# Shaping a small binder for glutathione S-transferase GST-6.0

The starting design is a 66-residue helical minibinder that lays its second helix across glutathione S-transferase GST-6.0, from Alphaproteobacteria. All structures and effects described here are a model's predictions, plausible but untested.

Target: MAETGQPKPILYVGDGGGSMLAEIALTLAGLAYQVEPVIWGDQGLEHPGLAAANPLAQVPTLVYPDGRVLTETAAILVAVDDARPDLGLIPARGHPQRDSFWRWLMVINAAIYPTFTYGDYPQKWADQDTQGALRARTDAHRENLMRHLEAAAHAPWFLGDTMSGLDLYIWMLVQWRPRPDWYATHAPKLMAIAKQLQALPVTQAVMARNLVPGVA

Starting binder: MDKELFKKVRKELAEELAKEGIPIDPDKGKAYMILREIWLNYEFERGGTPPTKEELKKAFLEIAKQ

The predicted pose of the binder on its target:
């Protein structure tokens, strides 16, 4: 159904990056948005419109028609859940899995994500002769944390019978360094979750737009 | 990182891959990020010495299969 002349929020996205979760979540919720692609470059994401809306130059960045800006993948997930709590992307208050959901969301955002922040652009954080060590140590730490997630994972979804926002994160994470071959060997439960998430029509559409092969 | 050398080598690789039926954008997106990752890994392991085009190609194709 077409909007009756209302402008759409703009979602700044970096193809293959964390903005894929926002695309999946917004689409699942039936919330209109317009994609604005941002280019990955040597210094990170480069786009004049992104820099104007978000001084940190990060994606996803969601800009509403009234000028309000919402950043952080997890914050957008919360906003989508607020609009459509019936989707169950975040377990409701009183749900027996709610504490576990938030615990693991915090591990992803506060422990795993920083390993990419420091490891992907080590020249921003370390002198030349220590950049290799920074990359290696953040990679090793991430692999340890992903094994921790693997040990905690249930089936068919991370928390059990019901899909949540954690499964969207897992689908993205297993595609990033050290990539699907490593996860197929060391995290088969996470890979199974990712394959199930990937089979959804919404995920297929987001894969096509992002030009990613997914987890094969 | 020698940014100009990296740009030259990844463009040459992209031209070679296109002739082999594997077109990539060497300057943006997923392919660029994979090429950058490989380039940095070699520099980090070799005390600053980058990969050759052939080393970059081999590693890229192994990663891109995933």
């Amino acid at each position: 159904m077409a909007e009756t002349g209302q402008p759409k929020p703009i979602l700044y996205v970096g193809d293959g990056g964390g903005s894929m979760l926002a695309e999946i979540a917004l689409t699942l919720a039936g919330l209109a948005y317009q994609v604005e692609p941002v280019i990955w470059g040597d210094q990170g994401l480069e786009h004049p419109g992104l820099a104007a809306a978000n001084p940190l130059a990060q994606v996803p960045t969601l800009v509403y028609p009234d000028g309000r800006v919402l950043t952080e993948t997890a914050a957008i997930l919360v906003a989508v859940d607020d609009a459509r709590p019936d989707l169950g992307l975040i377990p409701a208050r009183g749900h027996p899995q709610r504490d576990s959901f938030w615990r693991w969301l915090m591990v992803i955002n506060a422990a795993i994500y920083p390993t990419f922040t420091y490891g992907d652009y080590p020249q921003k954080w370390a002198d030349q002769d220590t950049q290799g060590a920074l990359r290696a140590r953040t990679d090793a730490h991430r692999e340890n944390l992903m094994r921790h997630l693997e040990a905690a994972a249930h089936a068919p979804w991370f928390l059990g019978d019901t899909m949540s926002g954690l499964d969207l994160y897992i689908w993205m994470l297993v595609q990033w360094r050290p990539r699907p071959d490593w996860y197929a060997t060391h995290a088969p439960k996470l890979m199974a979750i990712a394959k199930q998430l990937q089979a959804l029509p919404v995920t297929q559409a987001v894969m096509a737009r992002n030009l990613v092969p997914g987890v094969a | 990182m020698d940014k100009e050398l990296f740009k030259k080598v990844r463009k040459e690789l992209a031209e070679e891959l296109a002739k082999e039926g594997i077109p990539i954008d060497p300057d943006k997106g997923k392919a660029y990020m994979i090429l950058r990752e490989i380039w940095l890994n070699y520099e980090f392991e070799r005390g600053g010495t980058p990969p050759t085009k052939e080393e970059l190609k081999k590693a890229f194709l192994e990663i891109a299969k995933q």

On helix 2, binder Met33 rests on target Trp40, Glu37 forms a salt bridge with target Arg179, and Phe44 covers target Pro122, Gln131, Gly132 and Arg135. Each trial makes swaps in the parent sequence, the best binder so far.

## Helix 2 and the binder's ends

Q: Is Lys3 to Ser with Phe44 to Lys an upgrade?

A: No, a predicted downgrade. The variant's placement is uncertain, but a charged lysine may replace the ring poorly beside target Arg135.

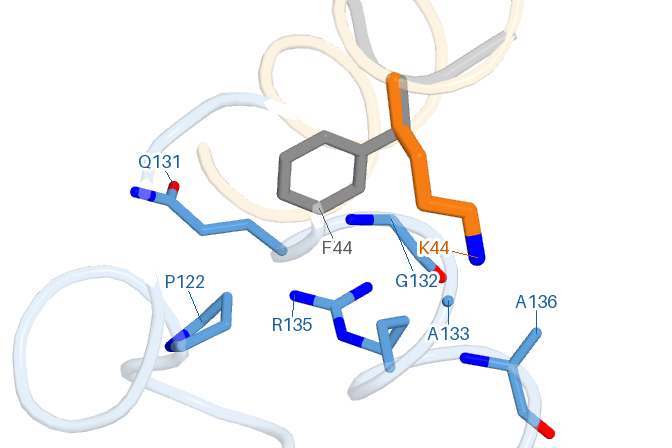
Phe44 to Lys, overlaid on the parent's pose near target Pro122 and Arg135, with the old side chain gray, the new orange and target residues blue. In every panel, a dashed line is a polar contact in that particular model; the text goes by what most predictions agree on, which may be fewer bonds.

Q: True or false: Lys30 to Arg, Ile34 to Val, Glu37 to Arg and Ile63 to Val together loosen binding.

A: True, predicted binding is far weaker. No reliable pose emerges. Reversing the charge of binder Glu37 plausibly turns attraction to target Arg179 into repulsion.

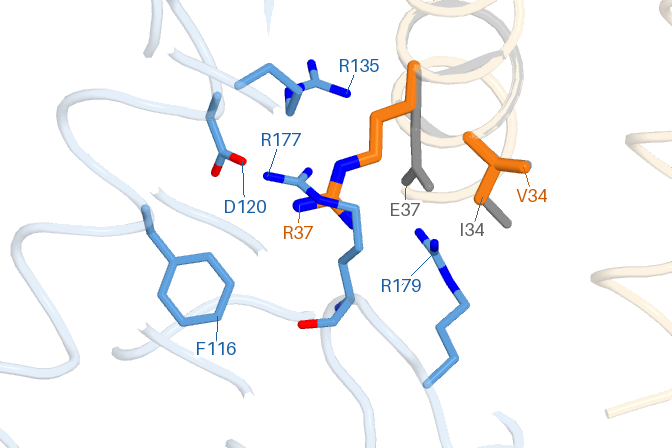
Glu37 to Arg and Ile34 to Val, overlaid on the parent's pose near target Arg177 and Arg179.

Q: Could you tell me whether Met33 to Arg with Glu62 to Lys improves affinity?

A: No, predicted affinity drops. Binder Met33 lies against target Trp40, while Glu62 has no lasting contact. Without a dependable pose for the variant, the cause stays open.

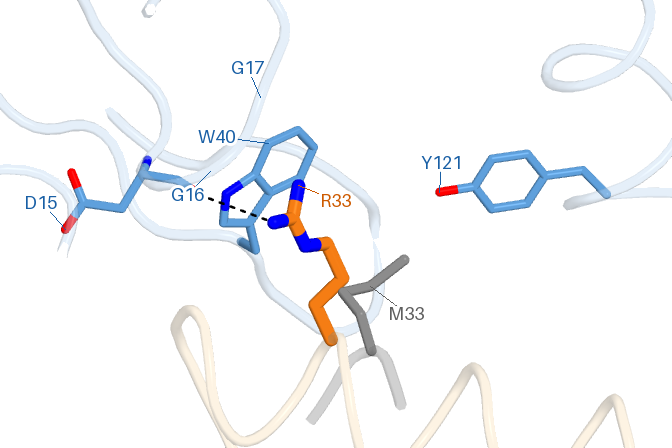
Met33 to Arg, near target Asp15, Gly16 and Trp40.

Q: Are Lys3 to Asn, Lys28 to Glu, Glu37 to Asp and Phe44 to Leu an upgrade?

A: No, a computed downgrade, again with uncertain placement. The shorter aspartate may struggle to reach target Arg179, and binder Lys28's contact with target Ile39 may suffer.

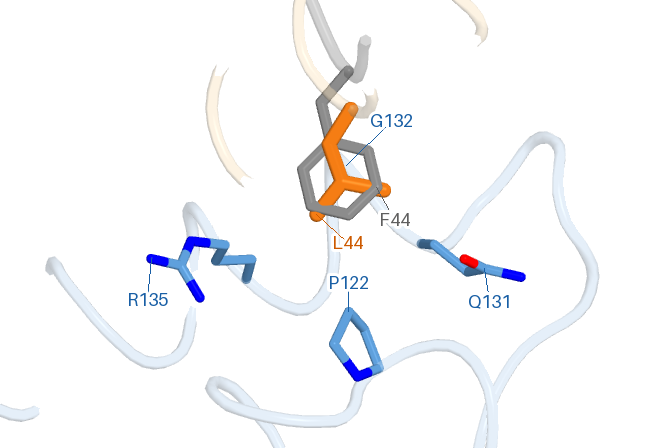
Phe44 to Leu, near target Pro122, Gln131 and Arg135.

Q: True or false: Thr52 to Ser with Gln66 to Arg weakens binding.

A: True, the model expects weaker binding, though it cannot place the variant firmly. Binder Gln66 hydrogen-bonds to the backbone of target Asp181, and arginine may fit poorly so near target Arg179.

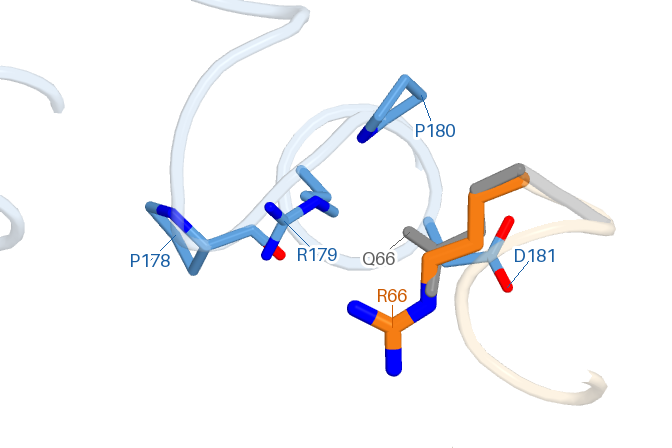
Gln66 to Arg, overlaid on the parent's pose near target Arg179, Pro180 and Asp181.

## Around target Trp40 and Arg179

Q: Would you tell me whether Lys30 to Tyr, Met33 to Arg, Phe44 to Leu and Ala64 to Met improve affinity?

A: Yes, predicted affinity improves, and all four enter the parent sequence. Where lysine only grazes target Pro213, binder Tyr30 packs against target Gly16, Val212 and Pro213 and hydrogen-bonds to target Arg179. Binder Met64 also reaches target Pro213, Arg33 bonds to the backbone of target Asp15 and Gly16, and Leu44 keeps phenylalanine's contacts. The arginine and leucine both appear in earlier losing trials, so a swap's company matters.

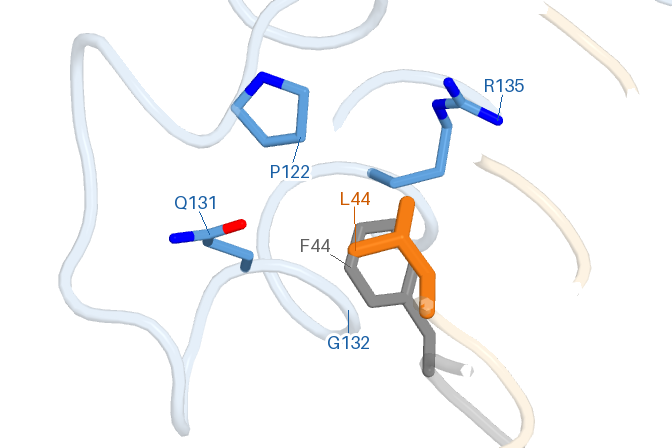
Phe44 to Leu, near target Pro122, Gln131, Gly132 and Arg135.

Q: Is Tyr32 to Lys with Glu62 to Lys an upgrade?

A: Yes, a predicted upgrade, and both carry forward. Binder position 32 trades packing on target Trp40 for a hydrogen bond to its backbone, and Lys62 brushes target Asp181. Positive charges may suit the neighborhoods of target Asp42 and Asp181.

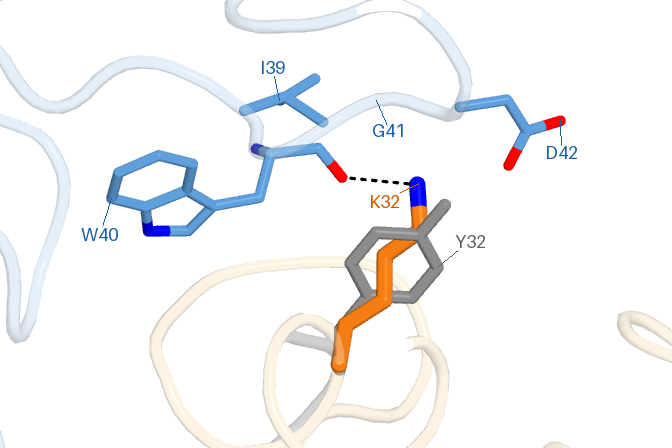
Tyr32 to Lys, near target Trp40 and Asp42.

Q: True or false: Ile34 to Leu, Arg36 to Lys, Leu40 to Glu and Gln66 to Glu loosen binding.

A: True, modelled binding is much weaker. Binder position 36 loses its backbone bonds to target Asp42 and Asp120 and its packing on target Tyr121, suggesting that charge alone cannot replace arginine's broad, bond-donating tip. Binder Glu40 leaves target Pro122, and Glu66 puts like charge beside target Asp181.

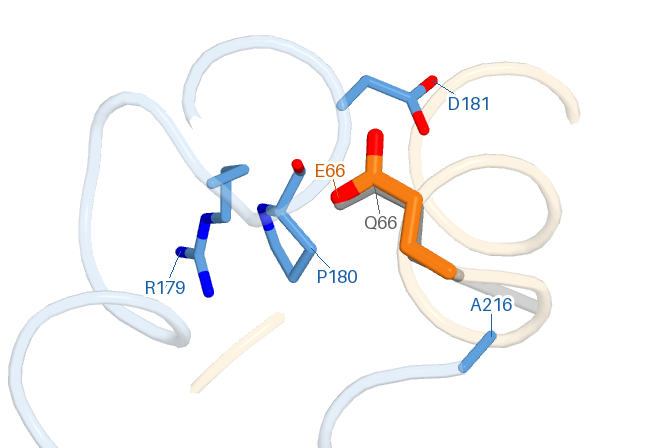
Gln66 to Glu, near target Pro180, Asp181 and Ala216.

Q: May I ask whether Asp27 to Trp, Arg33 to Gln, Ile34 to Gln and Ile63 to Asp improve affinity?

A: No, predicted affinity drops sharply, even though binder Asp63 gains a salt bridge with target Arg179. Binder Gln33 loses the bond to target Gly16, and Trp27 adds no packing. Replacing two isoleucines with polar residues may also unsettle the binder's core.

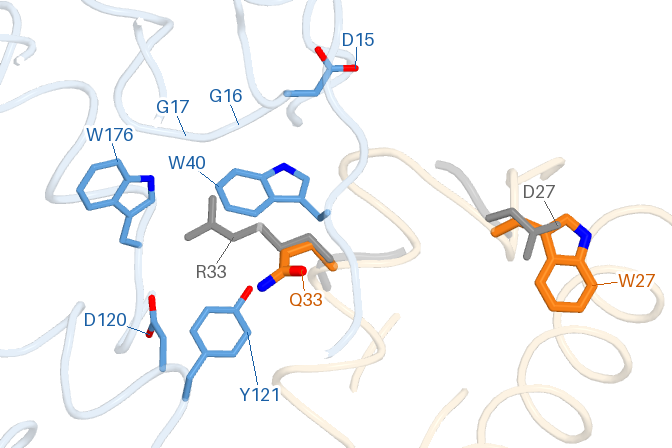
Arg33 to Gln and Asp27 to Trp, near target Gly16 and Trp40.

Q: Is Tyr30 to Trp with Gln66 to Asn an upgrade?

A: No, a large predicted downgrade. Binder Trp30 lacks tyrosine's hydroxyl, losing the bond to target Arg179, and leaves target Asp15 and Pro213. The shorter binder Asn66 only skims target Pro180 and Asp181.

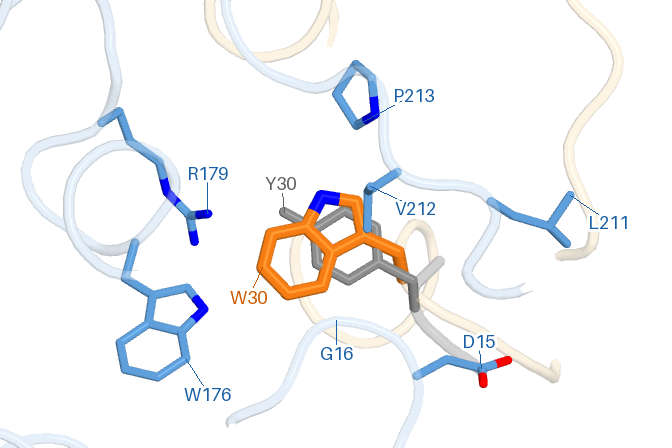
Tyr30 to Trp, near target Gly16, Arg179 and Val212.

Q: True or false: Arg10 to Lys with Pro23 to Asn weakens binding.

A: True, weaker binding is predicted. Neither position touches the target steadily, so contacts explain little. Losing a rigid proline might loosen the binder's loop.

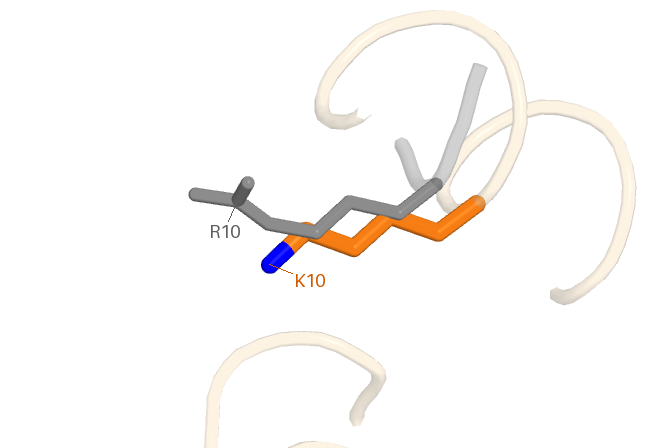
Arg10 to Lys, with no target residue close enough to draw.

## The start of helix 2 and its flanking loops

Q: Could you say whether Arg33 to Phe with Arg46 to Pro improves affinity?

A: Yes, computed affinity improves, and both join the parent sequence. Binder Phe33 gives up the bond to target Gly16 but keeps packing on target Trp40, which may favor an aromatic partner. Binder Lys28 gains packing on target Ile39 and a backbone bond with target Trp40. Binder Pro46 makes no lasting contact but could help by stiffening its loop.

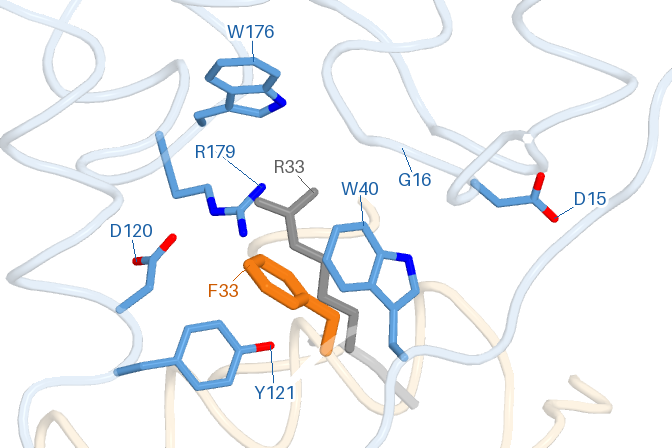
Arg33 to Phe, near target Gly16, Trp40 and Tyr121.

Q: Is Gly29 to Tyr with Lys32 to Met an upgrade?

A: No, a modelled downgrade. Binder Tyr29 finds new packing on target Gly14, Asp15 and Leu45, but uncharged Met32 forfeits the bond to target Trp40 and a salt bridge with target Asp42. Binder Lys28 also loses its hold. These losses apparently outweigh the added surface.

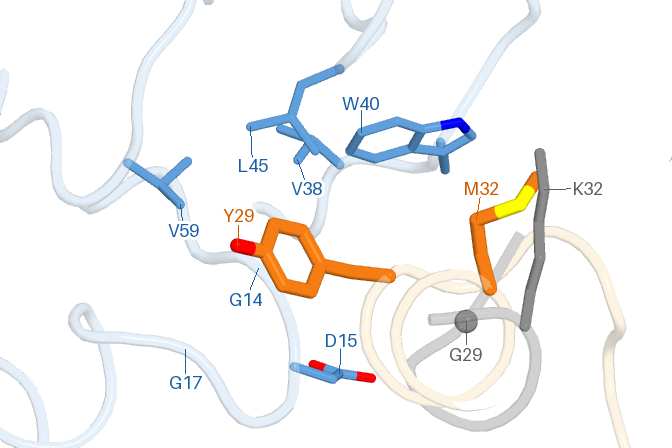
Gly29 to Tyr and Lys32 to Met, near target Asp15, Trp40 and Leu45.

Q: True or false: Tyr30 to Trp with Asn41 to Asp loosens binding.

A: True, predicted binding is weaker, despite salt bridges from binder Asp41 to target Arg135 and Arg177. Binder Trp30 reaches target Trp176 but again drops the bond to target Arg179. Both tryptophan variants lose, which suggests that tyrosine's hydroxyl matters, although neither isolates it.

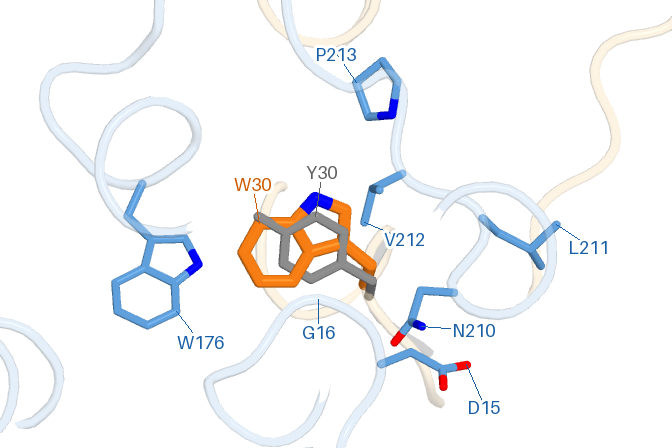
Tyr30 to Trp, near target Gly16, Trp176 and Val212.

## From target Trp40 to Arg135

Q: Please tell me whether Gly29 to Leu, Lys32 to Met, Phe33 to Ile and Leu44 to Ser improve affinity.

A: No, predicted affinity falls steeply, and no trustworthy pose remains. The swaps remove the charge facing target Asp42, the ring on target Trp40 and the bulk over target Gln131 and Gly132, probably weakening both ends of the helix's grip.

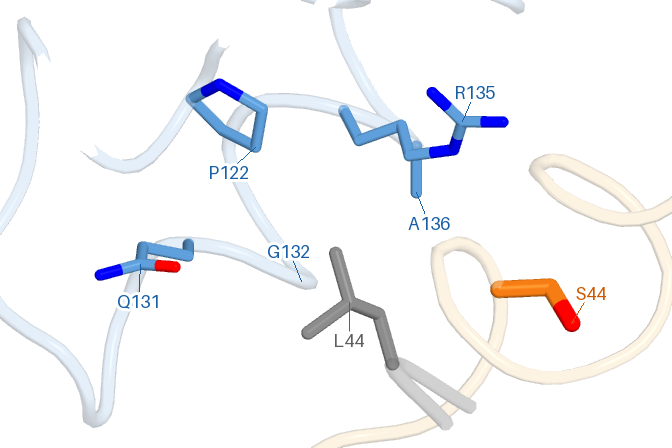
Leu44 to Ser, overlaid on the parent's pose near target Gln131, Gly132 and Arg135.

Q: Are Arg36 to Ser, Asn41 to Gln, Leu44 to Asn and Ile63 to Val an upgrade?

A: No, a large computed downgrade. Binder Ser36, probably too short, loses target Asp120, Tyr121 and Gln123. Binder Gln41 loses the hydrogen bond to target Arg135, and Asn44 leaves target Gly132, while Val63 still packs on target Arg179.

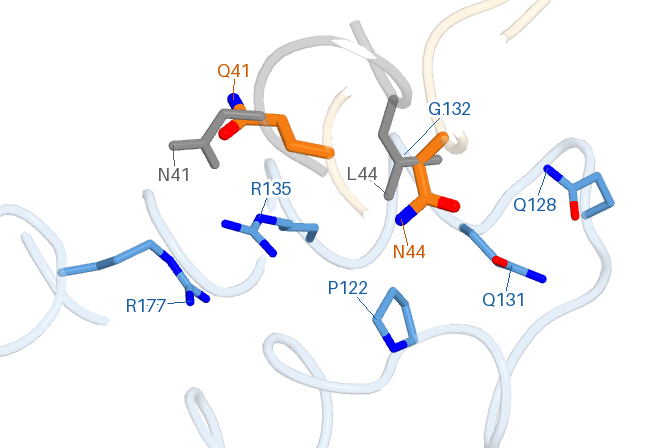
Leu44 to Asn and Asn41 to Gln, near target Gln131, Gly132 and Arg135.

Q: True or false: Lys32 to Arg with Phe33 to Trp weakens binding.

A: False, predicted binding is roughly equal, and the parent sequence stays. Binder Arg32 repeats lysine's bonds to target Trp40 and Asp42. Binder Trp33 adds packing on target Asp120 and Tyr121, perhaps offset by Lys28 losing its backbone bond to target Trp40.

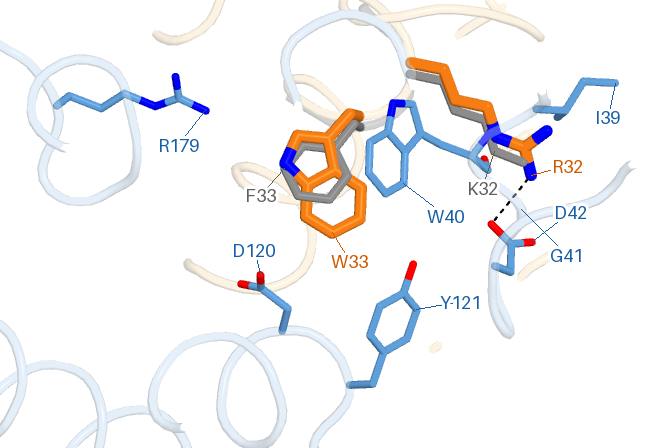
Phe33 to Trp and Lys32 to Arg, near target Trp40, Asp42 and Tyr121.

## The whole interface

The best design comes from trial 12 and is predicted to bind far better than the start, in a confidently modelled pose. It carries the swaps to Tyr30, Lys32, Phe33, Leu44, Pro46, Lys62 and Met64.

Final binder: MDKELFKKVRKELAEELAKEGIPIDPDKGYAKFILREIWLNYELEPGGTPPTKEELKKAFLKIMKQ

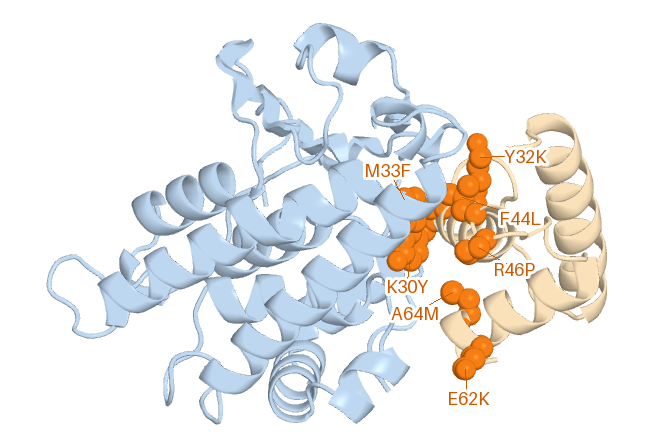
The final complex, with the target pale blue, the binder pale orange and side chains that differ from the start as orange spheres.

No swap is tested alone, so each preference is an inference. The predictions favor an interface carried by binder helix 2: tyrosine at 30 bonding to target Arg179, lysine or arginine at 32 facing target Asp42, and an aromatic ring at 33 on target Trp40. Further along, they favor binder Arg36 reaching target Asp120 and Tyr121, Glu37 pairing with target Arg179, and Asn41 bonding to target Arg135. Nonpolar side chains suit binder positions 40 and 44, over target Arg135, Gln131 and Gly132, and 63 and 64, against target Arg179 and Pro213.

The predictions discourage tryptophan at binder position 30, an uncharged residue at 32, shortening Arg36, reversing Glu37's charge, and polar residues at 40, 44 or 63. An extra salt bridge or packing contact appears to offer little when it displaces these interactions.